# Sequence changes in a minibinder against RuvC

The target was the crossover junction endodeoxyribonuclease RuvC from the Parcubacteria group.

Target sequence: MIILGIDPGSTRAGYGIIDFGPGIPRFVDGGIIKVSSQEKNIRLVELEEQFKKILRNRHLDAAGIERLYFVKNLKTGLEVAQSRGVLILCLSKKKIPLYEWTPSEVKQAVTGYGSADKKSVEKMIRVILKIEDLKQPDDVYDALAVALVTGYTILNPKLQITNFK

Starting binder sequence: RRRRRRRDDDDDDEEERRQRREALISILENLIEFLIRILRDGDVKDEEDRKEIRMFIRRMIKSIKELRAQ

All structures and binding effects described here were predicted by computation, and none was measured.

## Mutant 1: R20Q and I38V

With R20Q and I38V in helix 1, the design was expected to be a much weaker binder than the starting sequence. Binder R20 had formed a salt bridge with target E105, hydrogen-bonded to the E100 backbone and rested against W101, whereas binder I38 had no consistent contact. The mutant could not be placed reliably. Losing the charge was a plausible cause, though neither change was tested alone.

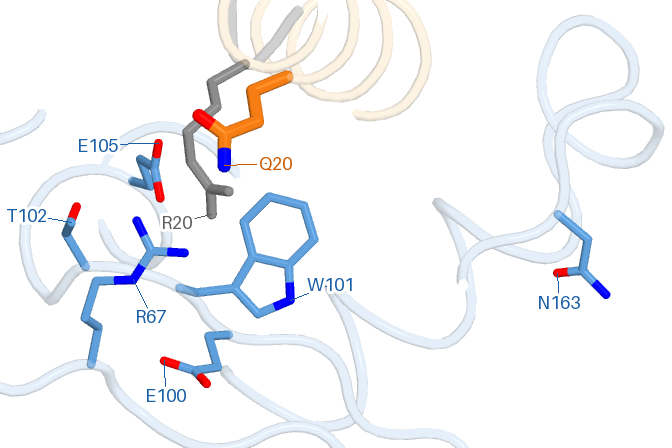
R20Q near target E100, W101 and E105, with the old side chain gray, the new one orange and target residues blue. Only one of the repeated predictions is pictured each time, with dashes for its possible hydrogen bonds; some don't hold up in repeat predictions, and the text doesn't count them.

## Mutant 2: R20F

R20F alone was also expected to give a far weaker binder. No dependable complex emerged. Phenylalanine could in principle lie against target W101, but its side chain offers neither a charge nor a hydrogen-bond donor, suggesting that arginine's polar interactions mattered.

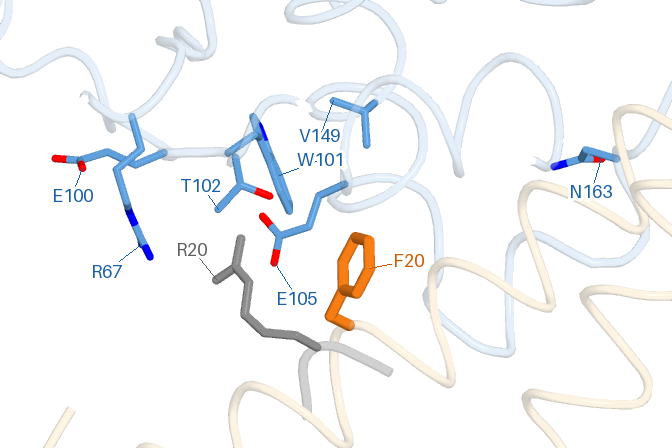
R20F with target R67, E100, W101 and E105.

## Mutant 3: R20W and L24Q

Pairing R20W with L24Q was expected to make a much weaker binder. Tryptophan could not replace the salt bridge to target E105, and glutamine put a polar group where binder L24 had touched that same residue. The binding geometry was uncertain, and the two effects could not be separated.

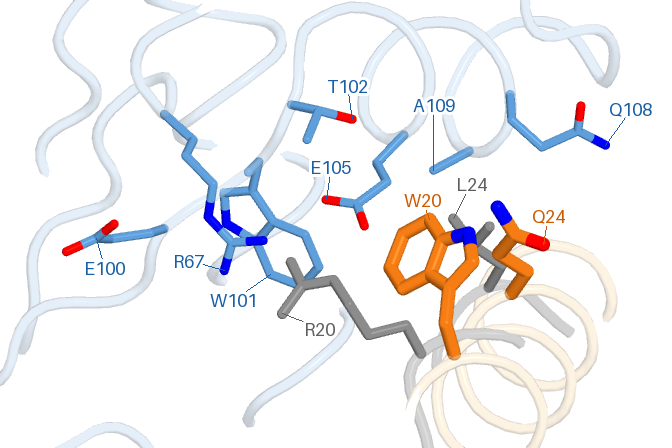
R20W and L24Q near target W101, E105, Q108 and A109.

## Mutant 4: L24V

The L24V mutant was expected to be a stronger binder, and it became the parent sequence. Where leucine had met target E105, valine sat against Q108 and A109. Binder Q19 gained a hydrogen bond to the backbone of target Q160, and binder L31 reached target V110, although some packing elsewhere was lost. The shorter side chain may have let helix 1 settle more comfortably against the target helix.

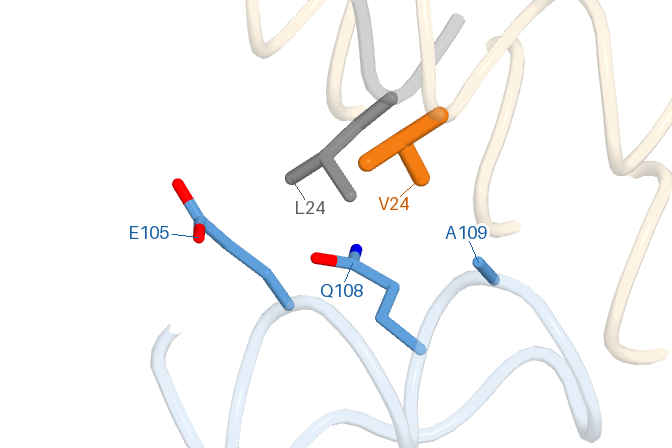
L24V beside target E105, Q108 and A109.

## Mutant 5: L31A and L67A

A much weaker binder than the new parent sequence was expected from L31A with L67A. Binder L31 had contacted target V110 and I128, while L67, in helix 2, had leaned on target Q108. The double mutant had no reliable placement, probably because alanine supplied too little nonpolar surface at one or both sites.

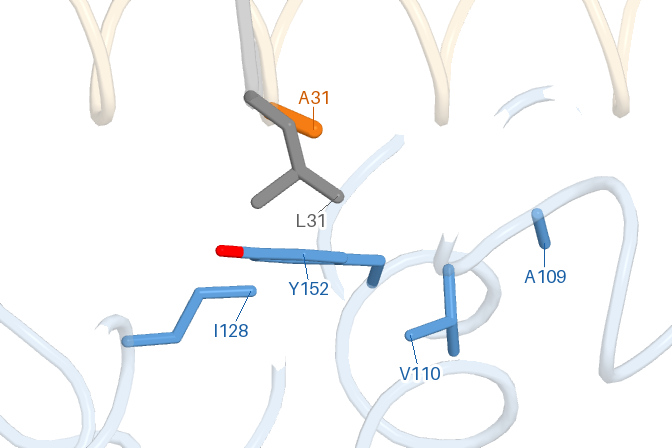
L31A with target A109, V110, I128 and Y152.

## Mutant 6: F56N

F56N, in helix 2, was expected to yield a weaker binder. The phenylalanine ring had spanned target T111, S120 and M124, but asparagine reached only M124. A small polar amide was presumably a poorer partner for methionine than a broad hydrophobic ring.

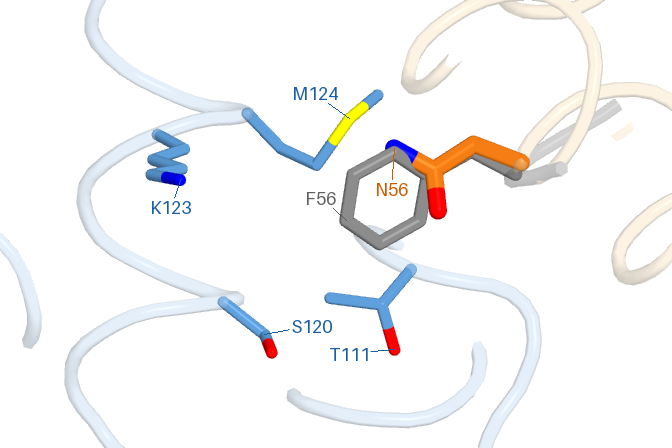
F56N near target T111, S120, K123 and M124.

## Mutant 7: L31T

Carrying L31T, the design was expected to be a far weaker binder. Threonine kept the contact with target I128 but lost V110. This hydrophobic patch seemed to need leucine's length and nonpolar character, a reading consistent with the earlier mutant containing L31A.

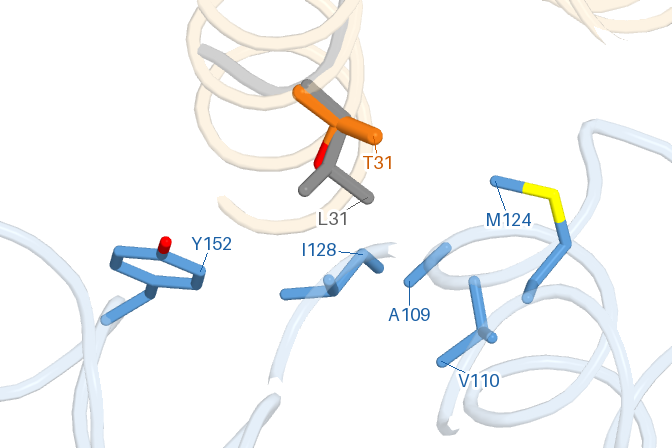
L31T among target V110, M124, I128 and Y152.

## Mutant 8: Q19K and I27W

Together, Q19K and I27W were expected to produce a much weaker binder. Binder Q19 had hydrogen-bonded to the backbone of target Q160, and I27 had nestled among target A109, V149 and Y152. The mutant's position on the target was unresolved. Tryptophan may have been too bulky for that space, though the lysine could also have contributed.

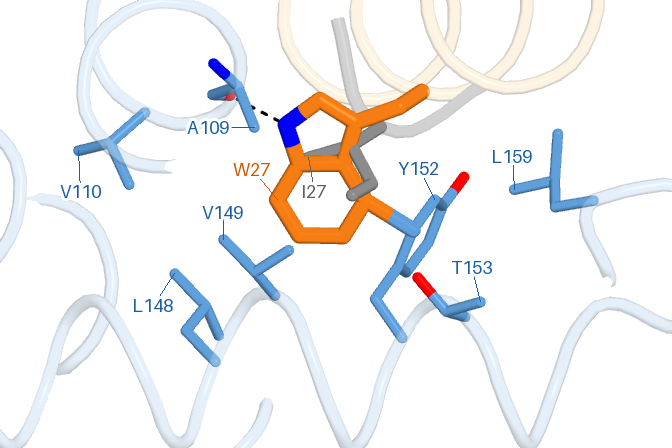
I27W with target A109, V149 and Y152.

## Mutant 9: A23N

For A23N, the expectation was a far weaker binder. Asparagine retained alanine's contact with target L159 and added a hydrogen bond to T153. However, binder Q19 lost its hydrogen bond to target Q160, and binder R20 and L31 lost packing against target E105 and V110, respectively. The larger residue may have nudged helix 1 out of its preferred position.

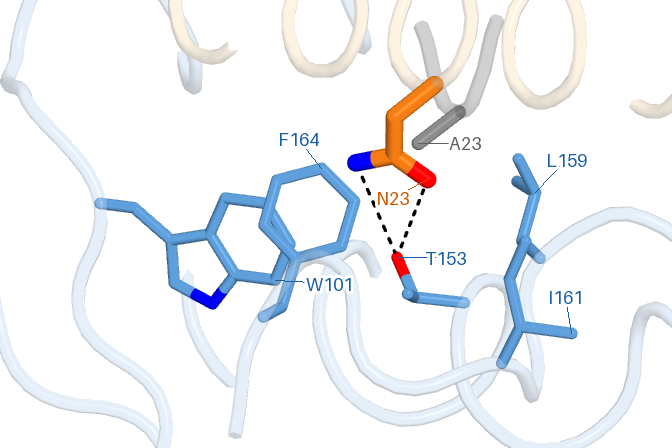
A23N near target W101, T153 and L159.

## Mutant 10: R20I and M60E

The combination of R20I and M60E was expected to be a much weaker binder. Isoleucine removed the charge that paired with target E105, while glutamate introduced one where binder M60 had touched target T111. No trustworthy arrangement was found. The result matched the other R20 replacements, leaving the effect of M60E unknown.

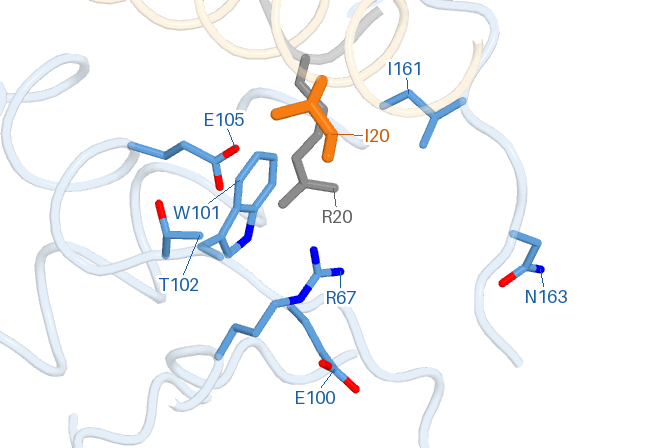
R20I beside target R67, E100, W101 and E105.

## Mutant 11: E16Y

E16Y was expected to leave the binder about as strong as the parent sequence, and it was not kept. Binder E16 had formed a salt bridge with target R67 in the starting design but had no stable contact in the parent sequence. Tyrosine hydrogen-bonded to R67, while gains and losses along helix 1 may have cancelled out. The losses included binder L31 against target V110, so that contact alone probably did not explain the L31T result.

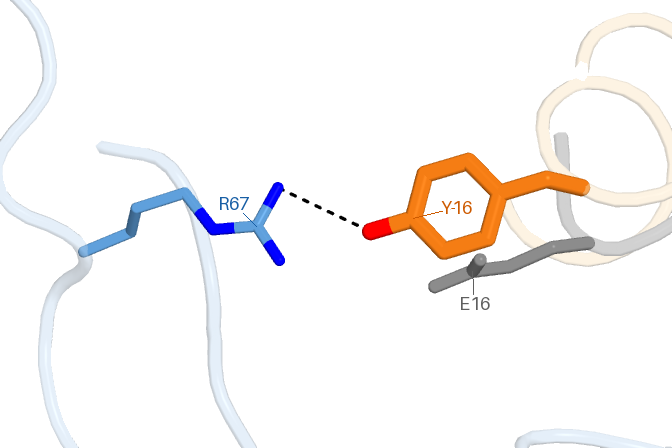
E16Y next to target R67.

## Mutant 12: L67T

A binder of similar strength was expected from L67T, which was not carried forward. Leucine's packing against target Q108 gave way to a hydrogen bond, and binder R59 lost contact with target Y113. Glutamine has both methylene groups and an amide, which may explain why either partner served.

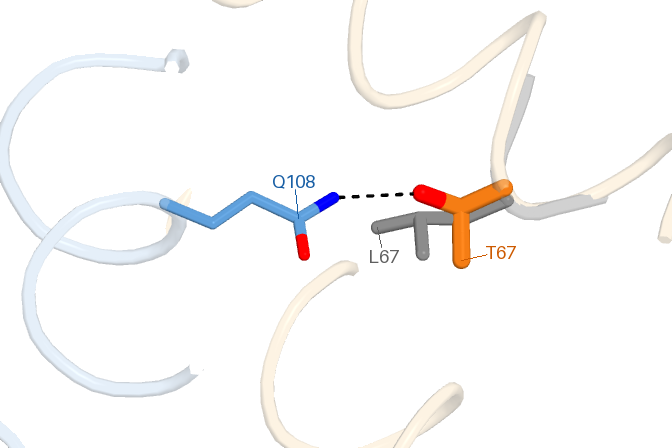
L67T next to target Q108.

## Mutant 13: I27T and F34D

With I27T and F34D, the design was expected to be a stronger binder, and both changes joined L24V in the parent sequence. Threonine preserved isoleucine's contacts with target A109, V149 and Y152. Aspartate stayed against target I24, gave up V127 and I128, and hydrogen-bonded to Y152. Binder A23 gained contacts with target W101 and T153, and binder V24 with E105, while binder F56 lost target T111 and S120. The new hydrogen bond or a closer fit of helix 1 could have helped, but neither change could be credited alone.

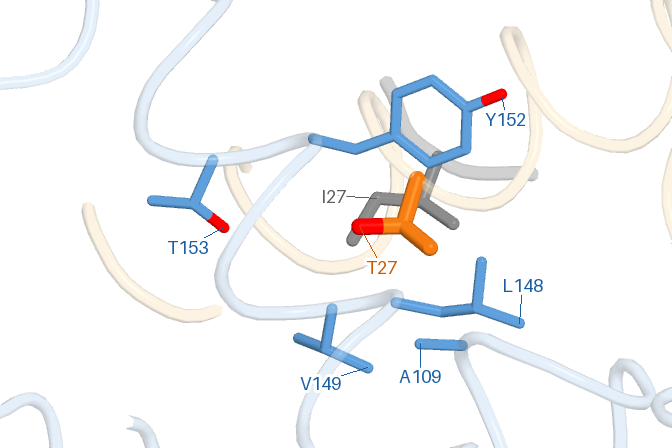
I27T among target A109, V149 and Y152.

## Mutant 14: D10K

The D10K mutant was expected to be neither a stronger nor a weaker binder, so the parent sequence stood. Neither side chain engaged the target consistently from this early part of helix 1, which probably explained why reversing the charge mattered little.

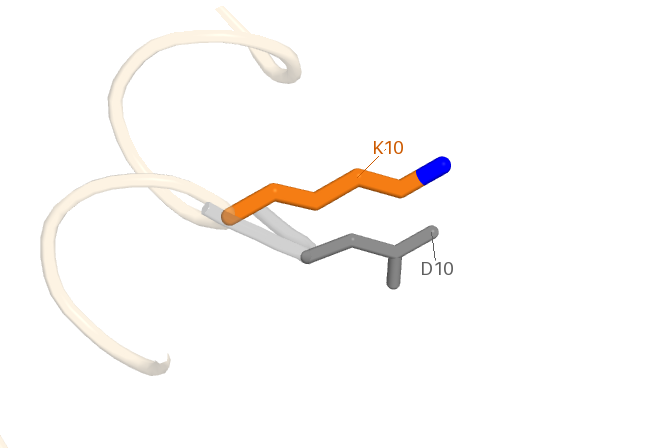
D10K, with no target residue near enough to be drawn.

## Mutant 15: A23H

A23H was expected to make the design a far weaker binder. Histidine kept alanine's contacts with target W101 and T153 and added L159. Yet binder R20 lost its packing against W101, and binder Q19 again lost its hydrogen bond to target Q160. As with asparagine, extra bulk appeared to gain local contacts at the expense of neighboring ones.

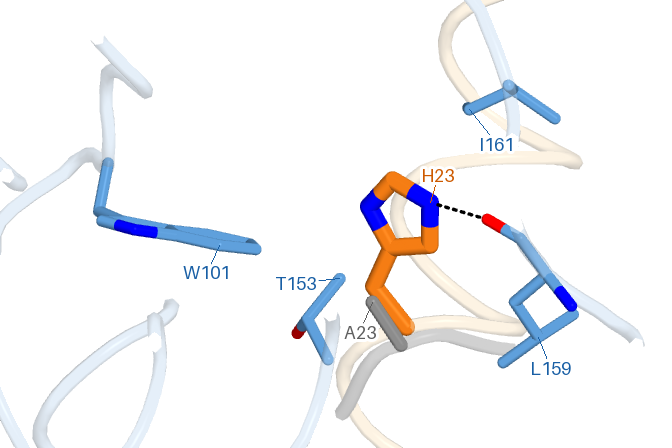
A23H with target W101, T153, L159 and I161.

## Mutant 16: R6L and E22K

R6L with E22K was expected to give a binder of roughly unchanged strength, and neither change was kept. Position 6 had no lasting target contact before or after, and both glutamate and lysine at position 22 only grazed target L159. Added packing by binder Q19 and A23 on the same target loop brought no evident benefit.

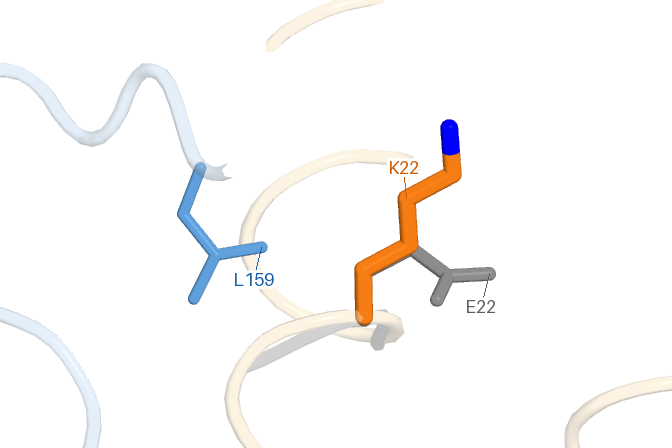
E22K near target L159.

## Final design

The best design was mutant 13, carrying L24V, I27T and F34D. It was expected to be a much stronger binder than the starting sequence, and its interface was modelled with confidence.

Final binder sequence: RRRRRRRDDDDDDEEERRQRREAVISTLENLIEDLIRILRDGDVKDEEDRKEIRMFIRRMIKSIKELRAQ

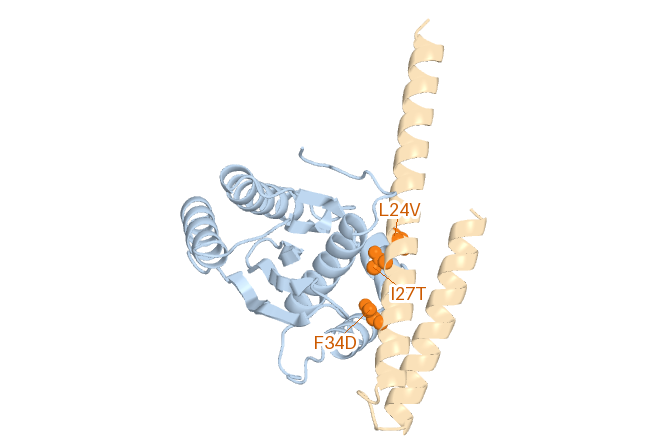
The whole final complex, with the target pale blue, the binder pale orange and the side chains changed by L24V, I27T and F34D as orange spheres.

## What the predictions favored

On helix 1, the predictions favored arginine at binder position 20, facing target E100, W101 and E105, despite the like charge of target R67 nearby. They preferred a small alanine at 23, a compact valine at 24 and a full-length leucine at 31 against target V110 and I128. Threonine at 27 and aspartate at 34 were favored as a pair, both meeting target Y152.

On helix 2, phenylalanine was preferred to asparagine at 56, beside target M124, while position 67 accepted leucine or threonine. The final model also showed salt bridges from binder D49 and E52 to target K123 and from binder D43 to target K130, though these positions were never varied.

The predictions argued against replacing binder R20, enlarging A23, or putting smaller polar residues at 31 or 56, and less certainly against tryptophan at 27. An added contact was not enough when it came with disruption of the surrounding interface.